The chemical problem at this site was how to cover a patch that mixes exposed hydrophobic groups with charged ones. A proline and a phenylalanine sat in a loop beside a helix bearing leucine, alanine and glycine, with arginines and glutamates nearby. The target was the UPF0102 protein SAMN02746019_00011320 from Chloroflexota, possibly just one domain of it, and the binder was an 88-residue helical minibinder. Every structure and binding effect described here was computed, and none was measured.

Target sequence: MRTHRASRRALGTAAEAFVAAHLEAQGYRIRARNWRCPFGEIDLIAEGEGWLLFIEVRARRNDRFGRPEESLSPRKRRRLQQTALAYLGQLEGPEPRWRVDLAAVSLDPRGRPMEVSFIENILE

Starting binder: NREETIERLERRLRRTRREIRRAAREGASREELRELWKKLFAIAEDIWDIKEAMRASGVSTPRVDDLQEEAFDLFIEIRDLLKAAAAQ

The predicted pose of the binder on its target:
């Protein structure tokens, strides 16, 4: 165990793994993790229930009451859109139904994921 | 130098834009549209590279940001053309 607390990267990685496991338990297949292109990065890409989901993961410790979607700047939303469209453009065949979701992960004081909630379709 | 690189990117992007507009006007196969997509993607990669180099040097990037937005708009145009072709 770390002496004080996990780094921001380590907390983000644990949260992403937690969300991936959650989605897999719900029947989704993880298509990609940390997918990158010239416009940005998508934390998770998952397929299931007729959707291709592009997921931004936000991990929170000691989060008071701020809504997760309120922490997404217009620039970050534009980057998420640009990155999702770059991924879609590399796919063969007709464009699937897709959206970008926010996965808000609650962390305990040690930085361990406790639960996740989703805000669907955050680019609208 | 950086200035020359940006000017080359601007010219490449303008040429690609003209190709996309010609494809929209005259009709293009899915294969032709995907080639334009690949060409545009290579330009976008070069835009990203110079942007990151400038930011690492503490240099502001408004001209390069404008190029990035233009490249994105062209991706949307190609995507729309590909969707129209797939509806056939």
């Amino acid at each position: 165990m770390r002496t004080h607390r996990a780094s921001r990267r380590a907390l983000g990685t644990a949260a992403e793994a937690f969300v991936a496991a959650h989605l897999e338990a719900q029947g989704y297949r993880i298509r990609a993790r940390n997918w990158r292109c010239p416009f940005g990065e998508i934390d998770l890409i998952a397929e299931g229930e007729g959707w291709l989901l592009f997921i931004e993961v936000r991990a929170r410790r000691n989060d008071r009451f701020g809504r997760p979607e309120e922490s997404l700047s217009p620039r970050k939303r534009r980057r998420l859109q640009q990155t999702a469209l770059a991924y879609l453009g590399q796919l063969e065949g007709p464009e699937p139904r897709w959206r970008v979701d926010l996965a808000a992960v609650s962390l305990d004081p040690r930085g361990r994921p406790m639960e996740v909630s989703f805000i669907e379709n955050i680019l609208e | 130098n950086r200035e020359e690189t940006i000017e080359r990117l601007e010219r490449r992007l303008r040429r690609t834009r003209r190709e996309i507009r010609r494809a929209a006007r005259e009709g293009a196969s899915r294969e032709e549209l995907r080639e334009l997509w690949k060409k545009l993607f290579a330009i976008a990669e070069d835009i990203w590279d110079i942007k990151e180099a400038m930011r690492a040097s503490g240099v502001s990037t408004p001209r390069v940001d404008d190029l990035q937005e233009e490249a994105f708009d062209l991706f949307i145009e190609i995507r729309d053309l590909l969707k129209a072709a797939a509806a056939q």

In the starting model, the binder's second helix laid F41, A44, E45 and W48 against target P38, while W37 covered target A86 and G89. From its third helix, Q68, F72 and F75 met target F39, and F72, I76 and R79 met target L85. Binder E69 and R79 formed salt bridges with target R78 and E95, respectively. Each step mutated the baseline, meaning the best design up to that point, and all mutations were in the binder.

The first step, F72M, weakened predicted affinity. F72 had rested on target F39, Q82 and L85, spanning loop and helix, whereas the methionine variant could not be placed reliably on the target. Methionine is hydrophobic too, so the missing feature was probably the broad, rigid ring.

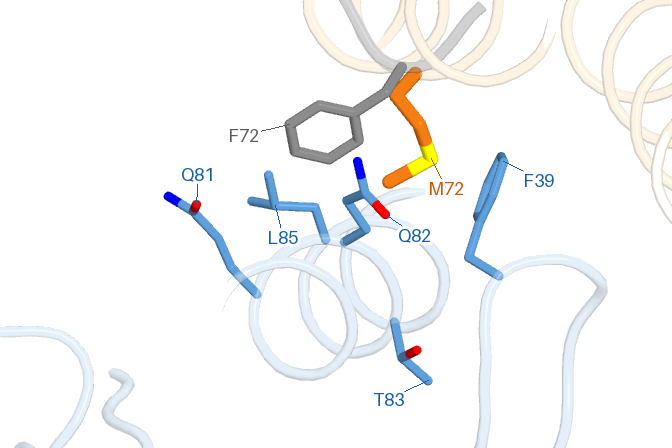
Binder F72M near target F39, Q82 and L85, with the old side chain in gray, the new one in orange and target residues in blue. The close-ups each come from a single predicted structure, whose polar contacts are dashed; the text counts only contacts that most of the models share.

Introduced together, A44R/K83R were a predicted setback. A44 had sat against target P38, and K83 on the third helix had only grazed target E95. The variant's binding mode was uncertain. An arginine may not have fitted in the alanine's space, but the two mutations were not separated.

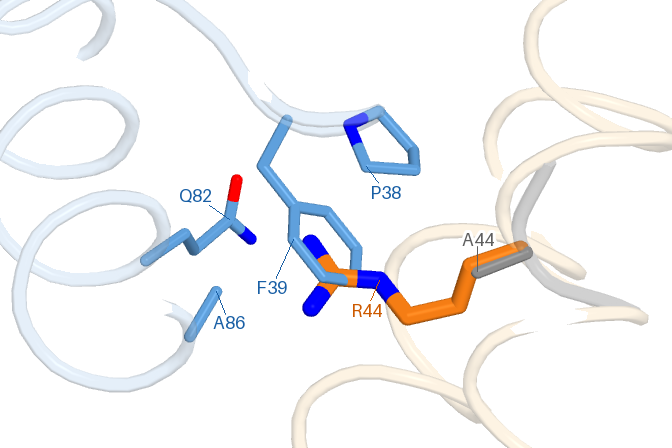
A44R, with the variant laid onto the earlier design's pose, near target P38, F39, Q82 and A86.

After D80R, the modelled interface was about as stable as before. Neither side chain at this third-helix position kept a lasting contact with the target, which may explain why even a charge reversal mattered so little. The baseline kept D80.

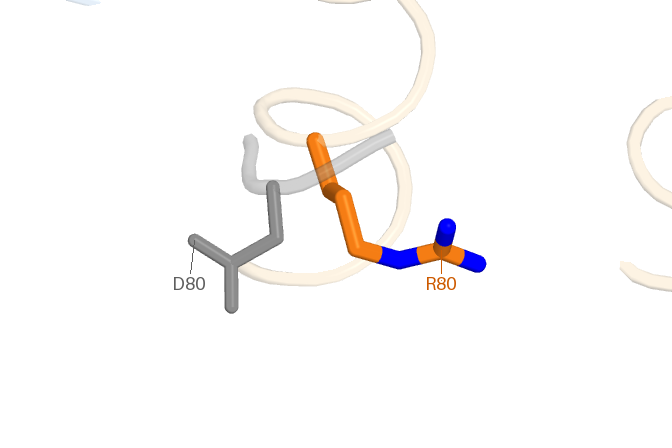
D80R, with no target residue close enough to be drawn.

With E45L/I76R in place, the binder was predicted to bind worse. E45 had touched target P38 and I76 had touched target L85, but no dependable arrangement emerged for the variant. Putting a charge against the leucine was a plausible cost, although E45L could also have contributed.

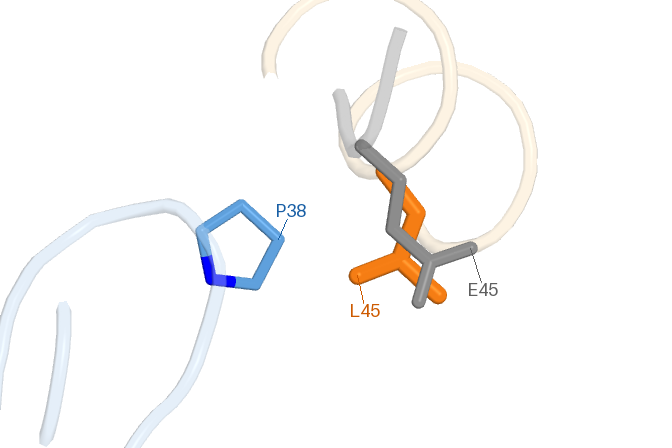
E45L beside target P38.

F41D lowered the computed affinity. The phenylalanine had covered target C37 and P38, and without it the binder's position became uncertain. A short carboxylate offers little nonpolar surface and is costly to take out of water, which probably made it a poor partner for those residues.

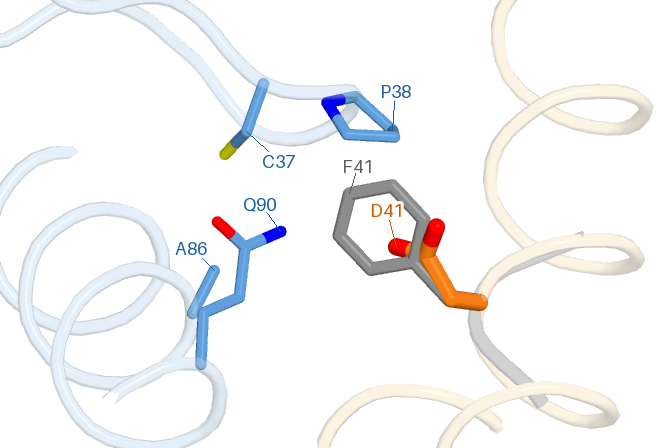
F41D, with the variant laid onto the earlier design's pose, near target C37, P38, A86 and Q90.

R30K came out as a roughly neutral change for predicted binding. On the second helix, R30 had just brushed target G93, and the lysine made no persistent contact. The swap preserved the charge and apparently gave up little. It was not carried forward.

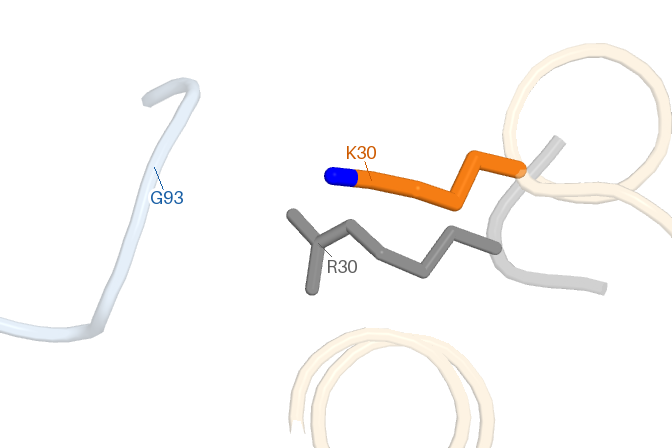
R30K near target G93.

The interface after R55Q/I76F was predicted to be less stable. R55, on the second helix, had no regular partner on the target, while I76 had lain against target L85. The variant gave no trustworthy complex. I would suspect the bulkier ring at 76, though losing R55 could have affected the binder itself.

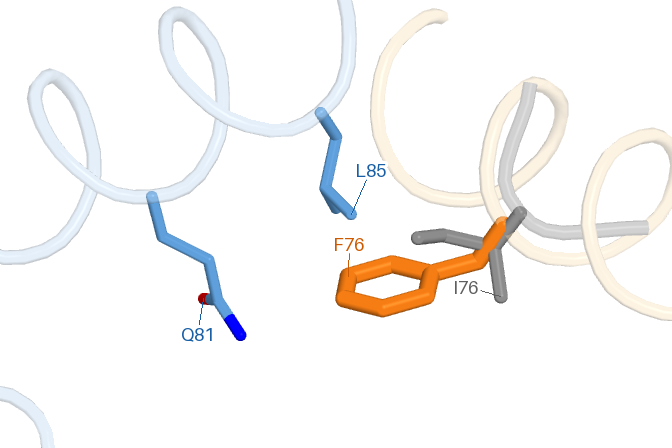
I76F near target Q81 and L85.

Carrying F72T, the binder was expected to bind less well. The phenylalanine's contacts with target F39, Q82 and L85 gave way to an unresolved binding mode. Threonine was probably too short to span those residues, and its branched side chain is also less comfortable in a helix.

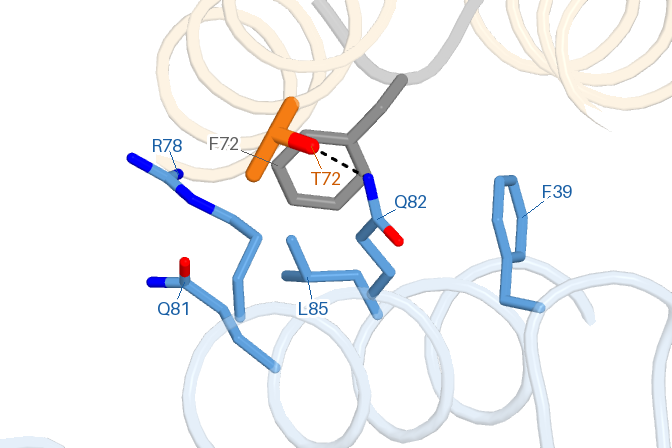
F72T near target F39, R78, Q81, Q82 and L85.

F72R also reduced predicted affinity, and again the binder could not be positioned with confidence. Arginine had the length that threonine lacked, but it brought a positive charge to a spot between target F39 and L85, not far from target R78. Reach alone did not seem to be enough.

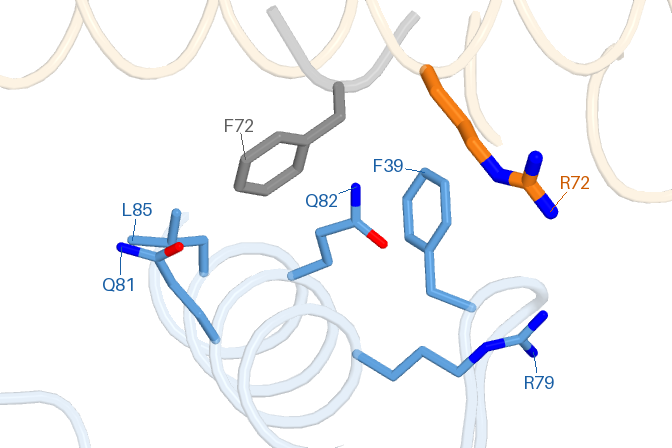
F72R near target F39, R79, Q81, Q82 and L85.

W37S was an improvement for predicted binding and became the baseline. The tryptophan had covered target A86 and G89, while the serine made no steady contact. Binder F75 now reached target A86, although binder Q68 lost target F39, and binder R79 lost both target L85 and its salt bridge to E95. These losses make the gain hard to explain from contacts alone. One reading is that the bulky indole had kept the binder from settling against the target helix.

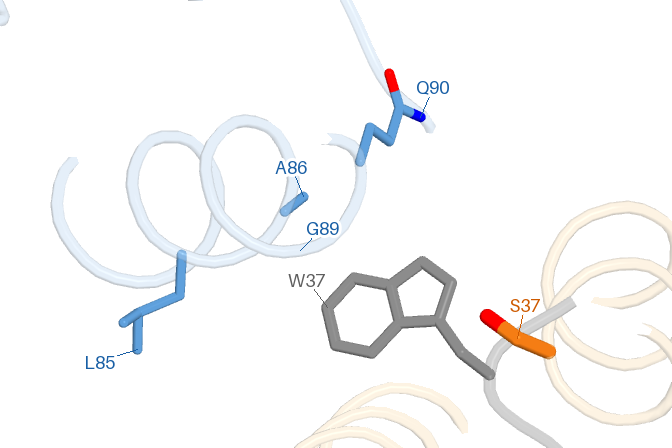
W37S near target L85, A86, G89 and Q90.

After R34H/E45Y, the modelled interface was more stable, and both mutations joined the baseline. R34, on the second helix, had been forming a salt bridge with target E92, and histidine held no lasting contact in its place. Y45 kept the glutamate's contact with target P38, where an aromatic face is a natural partner for a proline ring. Binder F41 shifted from target P38 to A86 and Q90, and binder W48 gained target R36. Meanwhile, binder E69 lost a hydrogen bond to target Q82, and F72 lost target L85. The tyrosine is a tempting explanation, but neither mutation was tried alone.

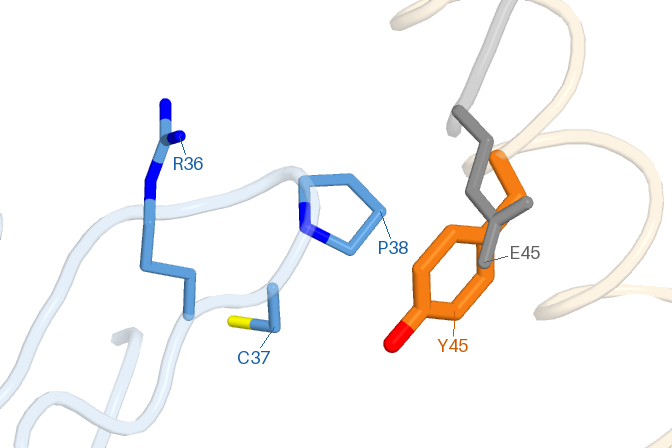
E45Y near target R36, C37 and P38.

With F41L, the binder was predicted to bind far worse. F41 had touched target A86 and Q90, and leucine retained only Q90. New contacts from binder K38 to target E92, Y45 to target C37 and F72 to target R78 did not compensate. The smaller side chain probably filled the space against the target helix less well.

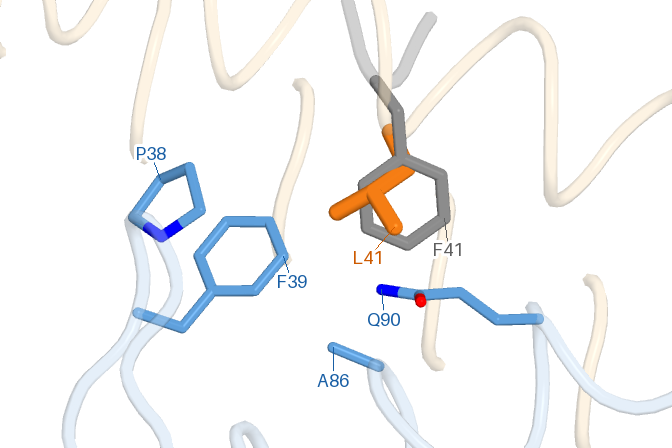
F41L near target P38, F39, A86 and Q90.

R30E/F41L sharply weakened predicted affinity. Position 30 had no stable target contact before or after. This time L41 touched target F39 as well as A86 and Q90, and binder F75 also gained F39, so the contacts did not explain the drop. Since F41L alone had caused a large loss, it was the likelier cause, and the charge reversal did not rescue it.

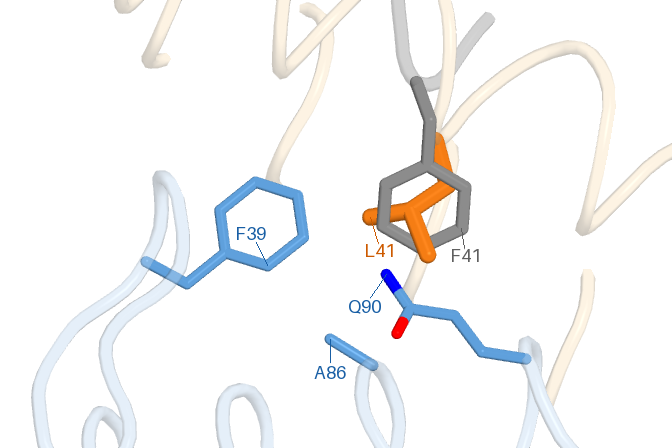
F41L, made together with R30E, near target F39, A86 and Q90.

Introduced into the updated baseline, F72M was a large setback for computed binding. Methionine touched target F39 and Q82 just as phenylalanine had, so the list of partners gave no explanation. A flexible chain may reach the same neighbors as a ring while covering them less snugly.

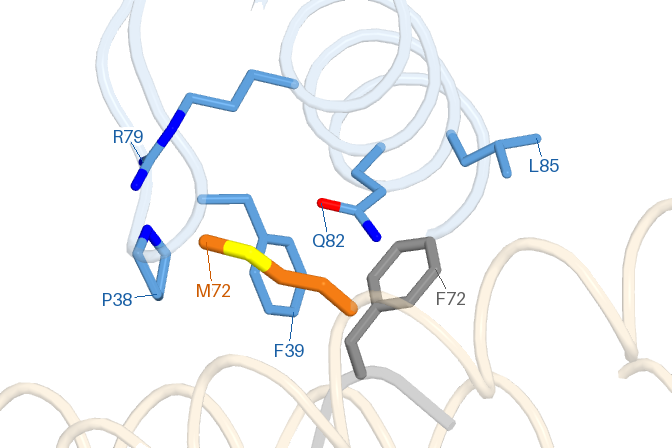
F72M near target P38, F39, R79, Q82 and L85.

The interface after F72H was predicted to be much less stable. Where phenylalanine had met target F39 and Q82, the histidine variant had no well-defined placement. Its ring is smaller and more polar, which suggested that aromatic character alone was insufficient.

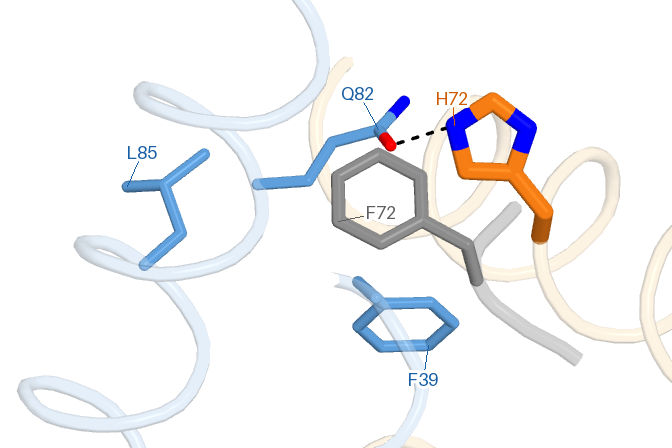
F72H near target F39, Q82 and L85.

With A44F in place, the binder was expected to bind much more weakly. A44 had been tucked against target P38 and F39, and the variant yielded no convincing complex. There was probably no room for a ring so close to the loop, a reading that would also fit the earlier variant with arginine here.

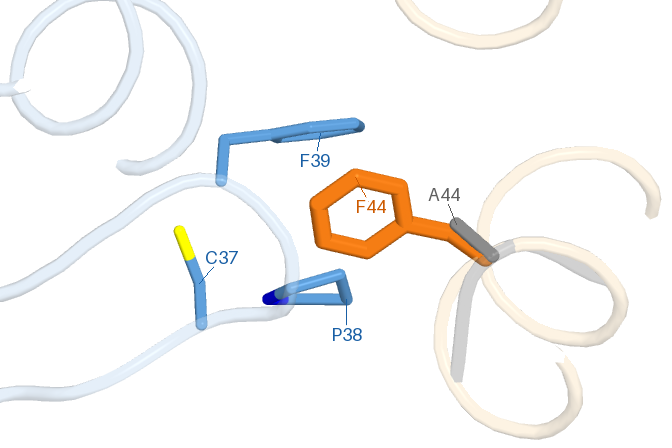
A44F, with the variant laid onto the earlier design's pose, near target C37, P38 and F39.

Y45V greatly reduced predicted affinity. The tyrosine had lain against target P38, and with valine the binder's placement became unreliable. A short, branched side chain presumably could not cover the proline in the same way. This supported a role for Y45 in the baseline, without settling what R34H had contributed.

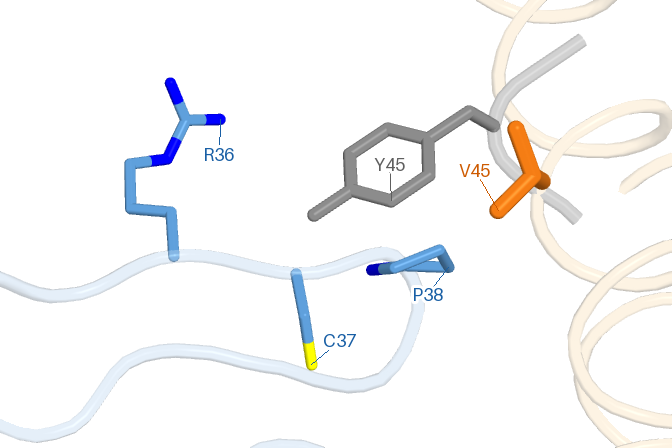
Y45V near target R36, C37 and P38.

F72W was a gain for predicted binding and became the baseline. Tryptophan kept the contacts with target F39 and Q82 and added L85, which phenylalanine had stopped touching after R34H/E45Y. The larger ring system seemed to span loop and helix more fully. A need for a broad, mostly nonpolar aromatic face would also account for the results with methionine, threonine, arginine and histidine.

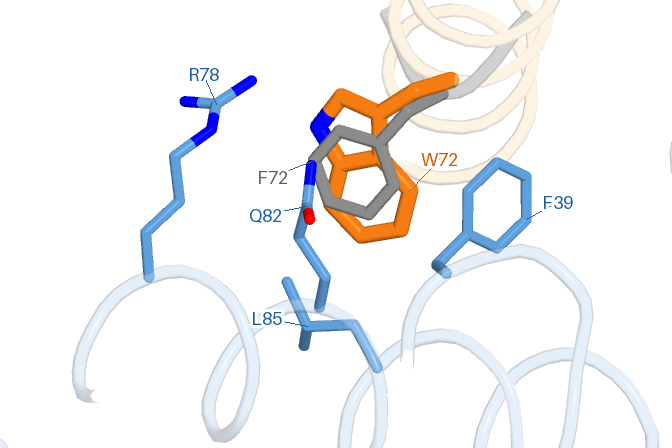
F72W near target F39, R78, Q82 and L85.

The best design overall carried R34H/W37S/E45Y/F72W. It was predicted to bind far better than the starting binder, and its interface was modelled with confidence.

Final binder: NREETIERLERRLRRTRREIRRAAREGASREELHELSKKLFAIAYDIWDIKEAMRASGVSTPRVDDLQEEAWDLFIEIRDLLKAAAAQ

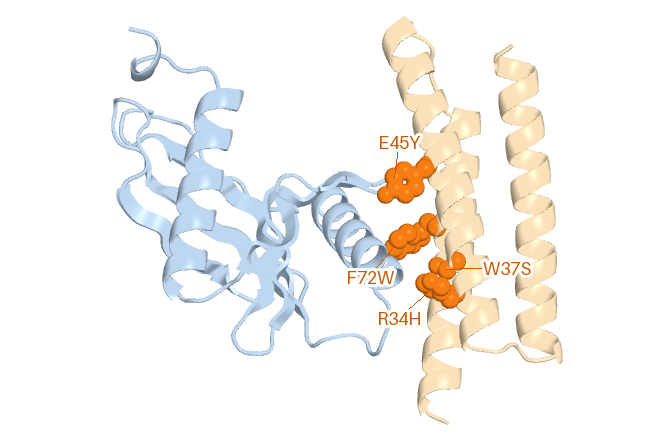
The whole final complex, with the target in pale blue, the binder in pale orange and the side chains that differ from the start as orange spheres.

Taken together, the predictions favored aromatic side chains around the target's P38/F39 loop and the neighboring helix. On the binder, that meant tryptophan at 72 against target F39, Q82 and L85, phenylalanine at 41 against target A86 and Q90, and tyrosine at 45 against target C37 and P38. They also favored small residues in two places, alanine at 44 against the loop and serine rather than tryptophan at 37.

Several binder residues that were never mutated completed the final modelled interface. W48 covered target R36, C37 and P38, F75 covered target L85, A86 and G89, and Q68 met target F39. E69 paired with target R78, while R79 again touched target L85 and paired with E95.

The predictions argued against smaller or charged replacements at binder positions 41 and 72, valine at 45 and bulk at 44. They also gave tentative support to keeping I76, which was only changed in pairs. The single substitutions at 30 and 80, where the binder had little or no contact with the target, made little predicted difference.